Side chain choices in a minibinder against a bacterial SRPBCC family protein

The site on this bacterial SRPBCC family protein posed a problem of mixed chemistry. A helix bearing valine and isoleucine offered greasy surface to cover, while nearby strands and loops presented aromatic rings, charged side chains and exposed backbone. A binder had to shield the nonpolar parts from water without leaving the polar groups short of partners. The candidate was a helical minibinder of 87 residues.

Target sequence: MTTFATSREFPAPVENVFAAFSEPARLARWWGPAGFTNTFKICEFKPGGRWSFAMHGPDGRSYPNESVFAEIAAPHRIVVQHVSEPQFRLTITLAPTAVGTVVNWSQEFASAETARAVEHIVVPANEQNLDRLMAEVLAASPSARRAD

Starting binder sequence: HRGLEELDYEEFIDFVIAIALGSNPTPEEQADVRRHAEVMWRFHIESLRRRNRPAQDNLSSYLYGALQSGNAREDLRDFAAELLARQ

Predicted structure:
């Protein structure tokens, strides 16, 4: 197994979910597992664009990250290539459903050995990242901003 | 899936090696990283024994960040040195 895949249904239109990726200020708010924040130095959200940023952990440390947006097919598909070791390719697809959007999150490592070794931190982190994407999307929704 | 608290010694060491070295490490590279990983293992076990949730979360966050970093081997060495200095 070289790939960890998960999916989550969002009660929002595809365009609203996609905007959480395509707007750098929003992407910076939700990217990473719980407690991480981000400072973007370069975020060229286009096919082949550079994504150079620092992730700030709840531990008080900062972690540089160099990635490339290998593919963007708005509003349905974003592929991120993590450039440093361990290399991985993250494929995110957005598809409409009867009640909103299904987000598929598929992270592929270069080898099964590497994937197995890092599973314990990566799999829970991907779920937390989707939790944060959900919160970001819902907070931007007009319905989420109202007190009923 | 299993969290870090459920890893045994060998699983934990293998995880740290994978973060630091990626594919095709030399025996010398593995031995160097293993020394740092053993420091982190002792810290991990002590944090579990004391039920120190902030220390557990700090280690987990560090390992995730190091996995994302473009300088993971150096980061692990520096972190292990910081843990030893705190003892």
């Amino acid at each position: 197994m070289t790939t960890f895949a998960t999916s989550r249904e969002f009660p929002a239109p595809v365009e609203n979910v996609f905007a959480a990726f395509s707007e750098p200020a929003r992407l910076a708010r939700w990217w990473g597992p719980a407690g991480f924040t981000n400072t973007f130095k370069i975020c060229e959200f286009k096919p082949g664009g550079r994504w150079s940023f620092a992730m700030h952990g709840p531990d008080g440390r900062s972690y540089p990250n160099e990635s490339v947006f290998a593919e963007i097919a708005a509003p349905h598909r974003i592929v991120v290539q993590h450039v440093s070791e361990p290399q991985f390719r993250l494929t995110i697809t957005l598809a409409p459903t009867a009640v909103g959007t299904v987000v598929n999150w598929s992270q592929e490592f270069a080898s099964a050995e590497t994937a197995r070794a890092v599973e314990h931190i990566v799999v829970p982190a991907n779920e937390q990242n989707l939790d944060r994407l959900m919160a970001e999307v819902l907070a931007a929704s007009p319905s989420a901003r109202r007190a009923d | 899936h299993r969290g870090l608290e459920e890893l045994d010694y060998e699983e934990f060491i293998d995880f740290v090696i994978a973060i630091a070295l990626g594919s095709n490490p030399t025996p010398e590279e593995q031995a160097d990283v293993r020394r740092h990983a053993e420091v982190m293992w002792r810290f991990h076990i002590e944090s579990l024994r004391r039920r120190n949730r902030p220390a557990q979360d700090n280690l987990s966050s560090y390992l995730y960040g190091a996995l994302q970093s473009g300088n993971a081997r150096e980061d692990l060495r520096d972190f292990a040195a910081e843990l030893l200095a705190r003892q």

Every structure and every effect on binding described here came from computation, with no experiment behind it.

In the starting model, the binder's N-terminal loop and first helix lay against the target helix spanning Ala117 to Ala125. Its third helix ran through the middle of the site, the following loop met the target strand at Pro64, and its fourth helix reached target Arg61. Each step altered the template, meaning the best design up to that point.

Step 1 put threonine in place of Gly70, in the loop after the binder's third helix. The glycine made a backbone-to-backbone hydrogen bond with target Pro64. Predicted binding was much stronger, and the variant became the template. Thr70 kept that bond and also rested against target Asn65 and Glu66, while binder Leu67 gained contact with target Val122. A small branched side chain probably filled vacant space beside the strand, and it may also have stiffened the loop.

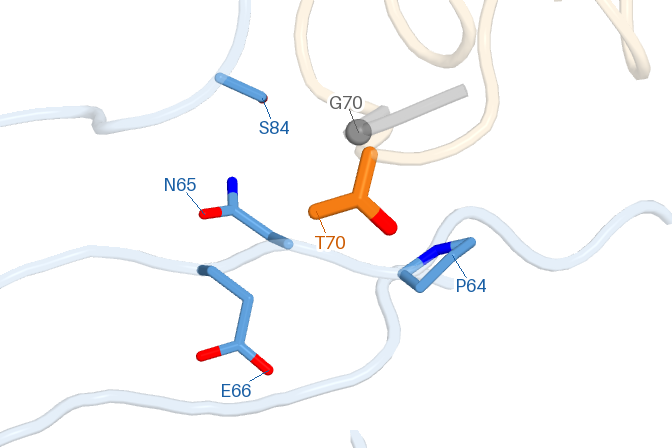
Threonine (orange) in place of binder Gly70 (gray), with target Pro64, Asn65, Glu66 and Ser84 in blue. Only one of the repeated predictions is pictured each time, with dashes for its possible hydrogen bonds; a bond that most other predictions lack is treated as absent in the text.

Step 2 tried lysine in place of Thr70, the loop residue now lying along target Pro64, Asn65 and Glu66. The swap was predicted to destabilize the complex greatly, so threonine stayed. The binder could not be placed reliably, which left no contacts to interpret. Although lysine might have been expected to pair with Glu66, its long, flexible chain plausibly fitted poorly where compact threonine sat well.

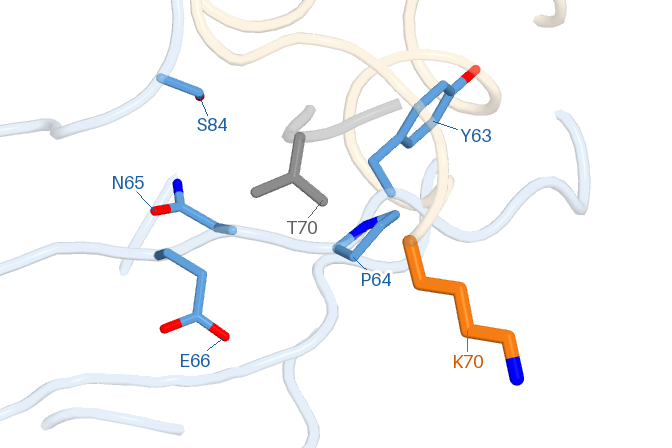
Lysine in place of binder Thr70, laid onto the template's pose near target Tyr63, Pro64, Asn65, Glu66 and Ser84.

Step 3 moved to the binder's N-terminal loop, with tyrosine in place of Leu4. The leucine leaned on target His120 and Ile121. Predicted binding was weaker, and the template was kept. Tyr4 only grazed the same residues, which suggested that a flat, rigid ring followed this part of the helix less closely than a branched aliphatic group.

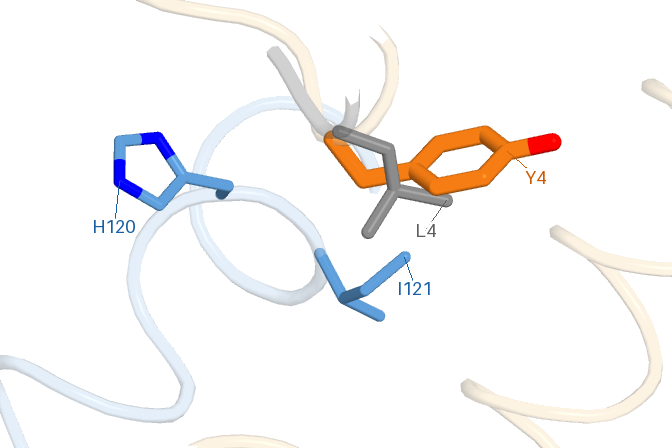
Tyrosine in place of binder Leu4, beside target His120 and Ile121.

In the same loop, step 4 introduced phenylalanine in place of Leu7, which lay against target His120. This was predicted to destabilize the complex severely, and leucine was retained. Phe7 found no lasting partner, and the binder shifted on the target. Binder His1, Phe15 and Leu67 lost touch with target Val123, Ala117 and Val122, respectively. The larger ring apparently could not be accommodated without disturbing the fit along the target helix.

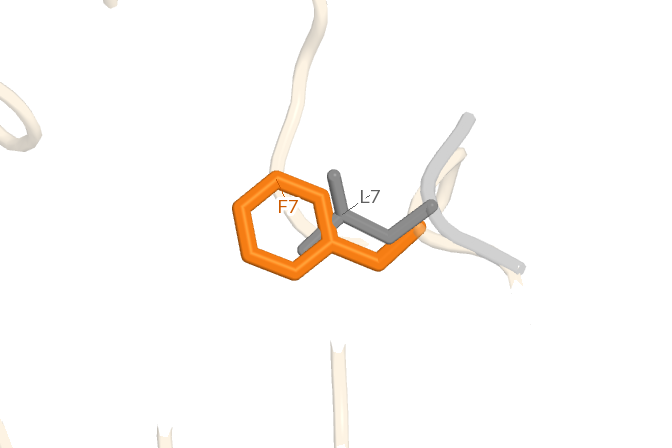
Phenylalanine in place of binder Leu7, with the old binder laid onto the new pose and no target residue near enough to draw.

Step 5 placed tyrosine in place of Leu59, a residue of the binder's third helix that had no consistent contact with the target. Predicted binding was much weaker, and the swap was dropped. The tyrosine also stayed clear of the target, although binder Asn58 gained contact with target Asp59 and binder Phe15 lost target Ala117. These small changes did not explain so large an effect. One possibility was that tyrosine upset the binder's own packing.

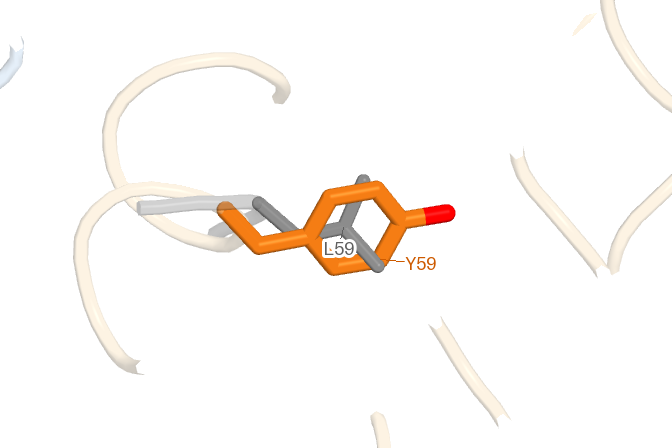
Tyrosine in place of binder Leu59, with no target residue close enough to be shown.

Step 6 tested tryptophan in place of Phe79, on the binder's fourth helix, where the phenyl ring only brushed target Arg61 in the template. The outcome was far weaker predicted binding, and Phe79 remained. No trustworthy arrangement of the complex emerged. Tryptophan often stacks well against arginine, but here its extra bulk may have had nowhere to go.

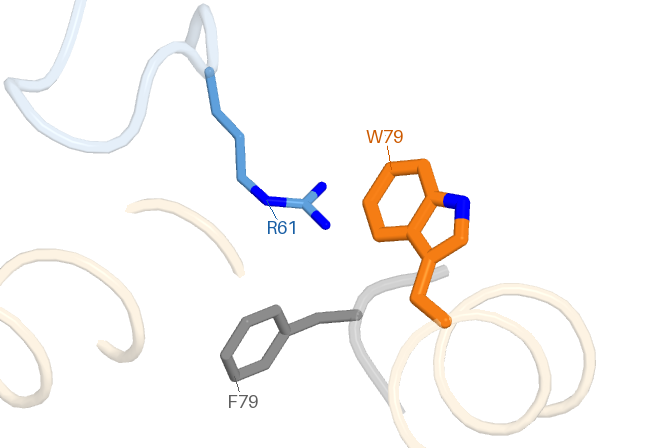
Tryptophan in place of binder Phe79, laid onto the template's pose beside target Arg61.

Step 7 put methionine in place of Gln68, at the end of the binder's third helix. The glutamine nestled against target Met55 and Phe88, hydrogen-bonded to Asn65, and bonded through its backbone to His82. Predicted binding was about the same, so the template stood. Met68 still met Met55 and Phe88 and made a backbone hydrogen bond to Asn65, while the backbone of binder Ser69 bonded to target Ser84. Filling this space seemed to matter more than having an amide.

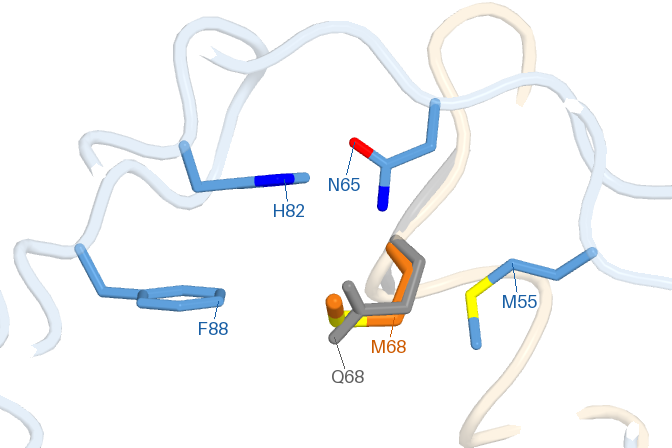
Methionine in place of binder Gln68, among target Met55, Asn65, His82 and Phe88.

Step 8 brought leucine in place of Phe15, on the binder's first helix. The ring spread across target Ala117, Val118, His120 and Ile121. The swap was predicted to stabilize the complex and was carried forward. Leu15 settled on a narrower patch, Val118 and Ile121, and binder His1 lost contact with target Val123. The contacts alone did not account for the gain, though leucine may have meshed more comfortably with these branched side chains.

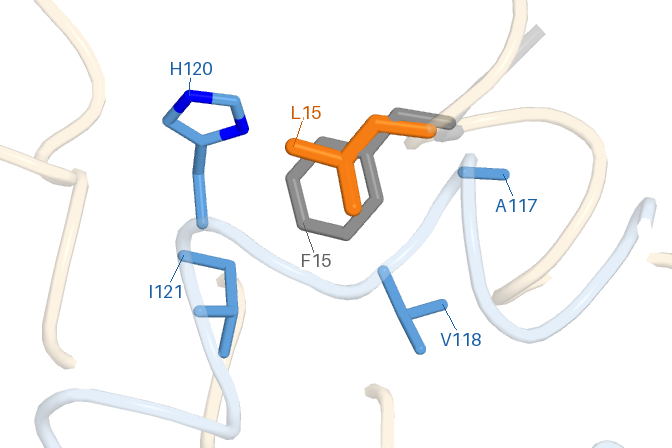
Leucine in place of binder Phe15, facing target Ala117, Val118, His120 and Ile121.

Step 9 used aspartate in place of Glu6, a residue of the binder's N-terminal loop that skimmed target His120. Predicted binding hardly moved, and glutamate was kept. Asp6 made the same glancing contact, so shortening an acidic side chain at this edge probably changed little that the target could sense.

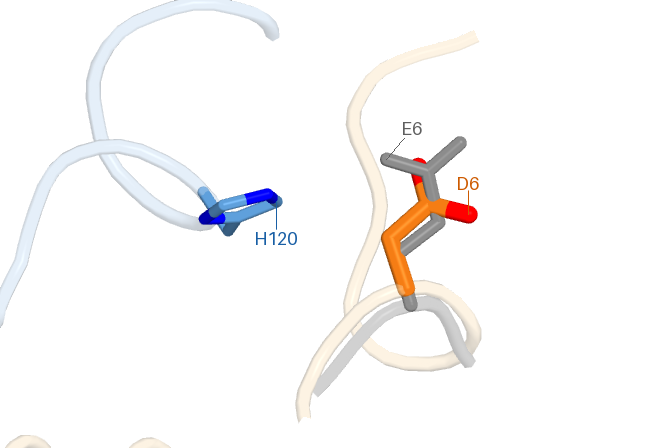
Aspartate in place of binder Glu6, near target His120.

Step 10 combined two swaps on the binder's third helix: glutamate in place of Asn58 and valine in place of Tyr62. The asparagine lightly touched target Asp59, and the tyrosine lay against target Arg61 and Tyr63. Together they gave stronger predicted binding, and both entered the template.

Glu58 formed a salt bridge with target Arg61, and Val62 sat against Asp59 and Arg61. Binder Ser61 gained a hydrogen bond to target Asp59 while leaving Phe36, and binder Arg2 and Asp75 picked up target Pro124 and Tyr63, respectively. The new charge pair was an appealing explanation, but the smaller valine could also have let the helix settle differently. Neither swap was tested alone, so the credit belonged to the pair.

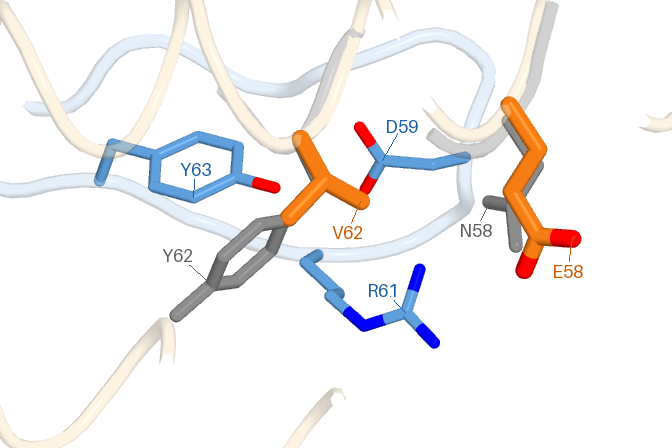
Glutamate in place of binder Asn58 and valine in place of binder Tyr62, with target Asp59, Arg61 and Tyr63.

Step 11 tried valine in place of Asp75, which rested on target Tyr63 from the binder's fourth helix. The swap was predicted neither to stabilize nor to destabilize the complex appreciably, and it was not adopted. Val75 kept the contact with Tyr63, binder Asn71 reached target Pro64, and the backbone of binder Gln68 bonded to target Asn65. A negative charge therefore seemed dispensable here.

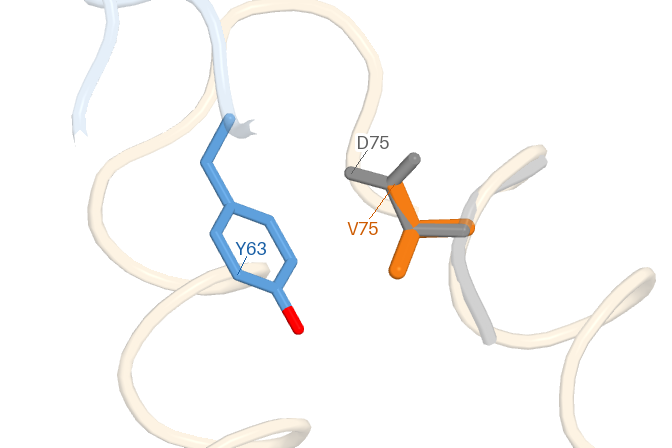
Valine in place of binder Asp75, next to target Tyr63.

Step 12 paired alanine in place of Ser60 with glutamate in place of Asp75. The serine, on the binder's third helix, just reached target Ile121, while the aspartate contacted target Tyr63. Predicted binding was essentially unchanged, as was the template. Each new residue behaved like its predecessor. The backbone of binder Gln68 again bonded to target Asn65, and binder Arg2 lost target Pro124. Both positions appeared to tolerate conservative swaps, although opposing effects could have cancelled.

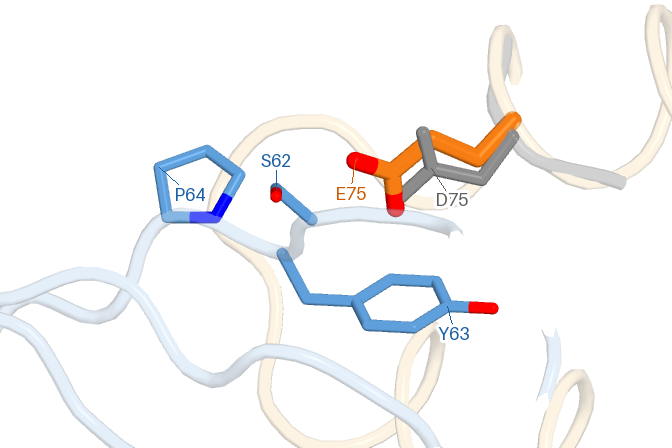
Glutamate in place of binder Asp75, alongside target Ser62, Tyr63 and Pro64.

Step 13 returned to methionine in place of Gln68, now in a template carrying Leu15, Glu58 and Val62. The glutamine still touched target Met55 and Phe88 and bonded to Asn65 and His82. Once more predicted binding held level, and glutamine stayed. Methionine preserved the nonpolar contacts and bonded through its backbone to Asn65. The backbone of binder Leu67 took up target His82, while binder Arg2 slipped off target Pro124. Backbone groups may thus have compensated for the missing amide.

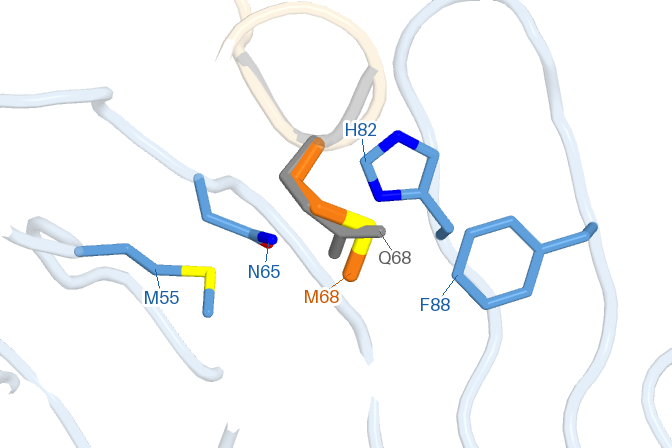
Methionine in place of binder Gln68, shown with target Met55, Asn65, His82 and Phe88.

Step 14 joined alanine in place of Ser61 to methionine in place of Gln68. The serine, on the binder's third helix, lay against target Pro58 and Asp59 and hydrogen-bonded to the latter, and the glutamine had the partners just described. There was no clear change in predicted binding, and neither swap was kept. Ala61 gave up the hydrogen bond but touched target Phe36 as well as Pro58 and Asp59. Binder Met68, Leu67 and Arg2 behaved as in the previous step, and binder Glu6 lost a hydrogen bond to target His120. Added nonpolar contact perhaps offset the lost polar ones.

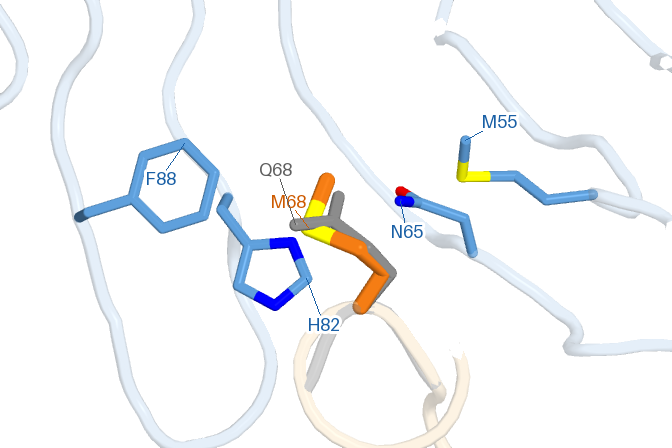
Methionine in place of binder Gln68, with target Met55, Asn65, His82 and Phe88 drawn around it.

Step 15 introduced tyrosine in place of Arg2 and lysine in place of Ser61. The arginine, near the binder's N-terminus, formed a salt bridge with target Glu119 and lay across Val123 and Pro124, while the serine met target Pro58 and Asp59. The complex was predicted to be about as stable as before, so the template was left alone.

Tyr2 moved onto target Ile121, Pro124 and Ala125. Lys61 ran along target Phe36 and Pro58 and hydrogen-bonded to the backbone of Ala34, and the backbone of binder Gln68 bonded to target Asn65. On the other hand, binder Glu58 came close to the like charge of target Asp59, binder Val62 left that aspartate, and binder Leu67 lost target Val118 and Val122. Gains and losses presumably balanced.

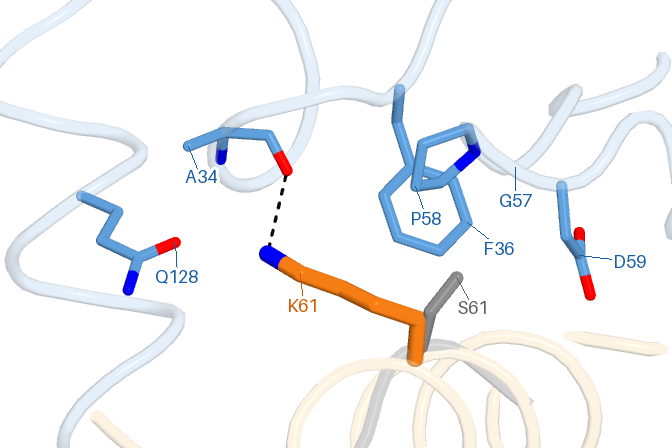
Lysine in place of binder Ser61, with target Ala34, Phe36, Gly57, Pro58, Asp59 and Gln128.

Step 16 put tryptophan in place of Arg86, on the binder's fourth helix, where its positive charge sat near that of target Arg61. Predicted binding stayed much the same, and the arginine was retained. Trp86 made no persistent contact with the target, and binder Glu6 lost its hydrogen bond to target His120. The apparent repulsion may have cost little, perhaps because water and nearby acidic residues softened it.

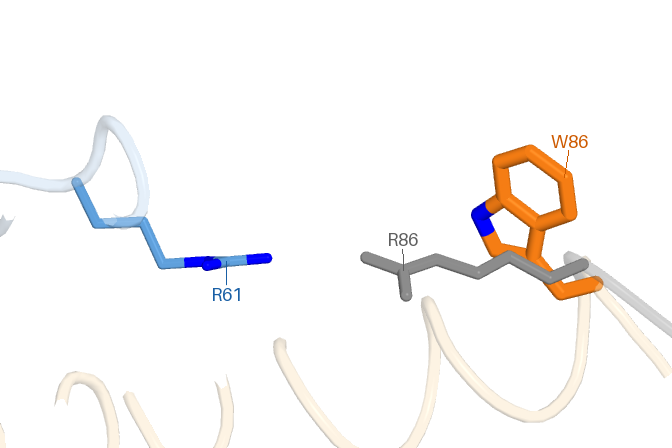
Tryptophan in place of binder Arg86, shown with target Arg61.

Step 17 tested lysine in place of Ala18 together with glutamate in place of Tyr64. The alanine, on the binder's first helix, had only marginal contact with target Pro86, Ala117 and Val118. The tyrosine, on the third helix, sat among target Pro33, Phe36, Ile121 and Ala125. The pair was predicted to destabilize the complex sharply and was set aside. No dependable binding geometry was obtained. Both swaps brought charge toward nonpolar surface, where shedding water would probably be costly, but their shares of the damage could not be separated.

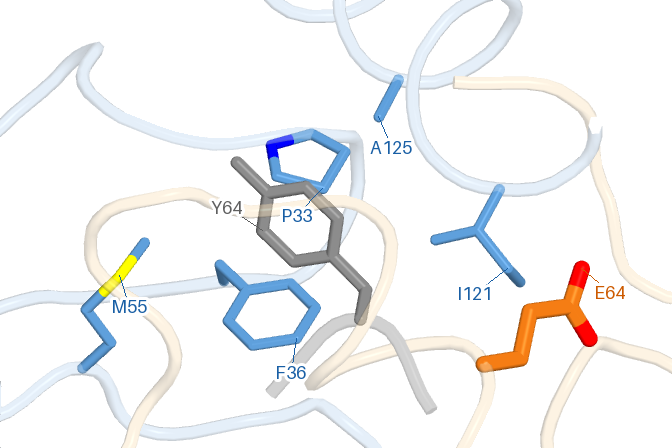
Glutamate in place of binder Tyr64, laid onto the template's pose among target Pro33, Phe36, Met55, Ile121 and Ala125.

The best design overall was the template from step 10, with leucine in place of Phe15, glutamate in place of Asn58, valine in place of Tyr62 and threonine in place of Gly70. Its predicted binding was much stronger than that of the start, and its interface was modelled with confidence.

Final binder sequence: HRGLEELDYEEFIDLVIAIALGSNPTPEEQADVRRHAEVMWRFHIESLRRRNRPAQDELSSVLYGALQSTNAREDLRDFAAELLARQ

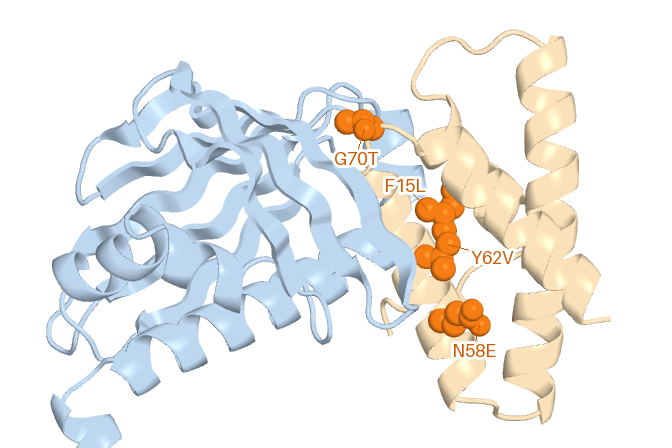
The whole final complex, with the target in pale blue, the binder in pale orange and the side chains that differ from the start as orange spheres.

Taken together, the predictions favored aliphatic side chains against the target helix, with leucine outranking an aromatic residue at binder positions 4, 7 and 15. In the center, binder Tyr64 and Leu67 covered nonpolar surface, and either glutamine or methionine at position 68 served against target Met55 and Phe88. Beside the target strand, the preference was for compact threonine at position 70, with its backbone bonded to target Pro64. Around target Arg61, it was for binder Glu58 and Val62 as a pair, alongside Phe79 and the salt bridge from Glu82.

Binder positions 2, 6, 60, 61, 75 and 86 tolerated the swaps tried, some only in combination, without clear benefit. The predictions argued against lysine at position 70, against bulkier rings at positions 4, 7, 59 and 79, and against charging positions 18 and 64 together. They favored a binder whose side chains fitted the space available, kept charge off the greasy patches and offered acidic partners to target Arg61.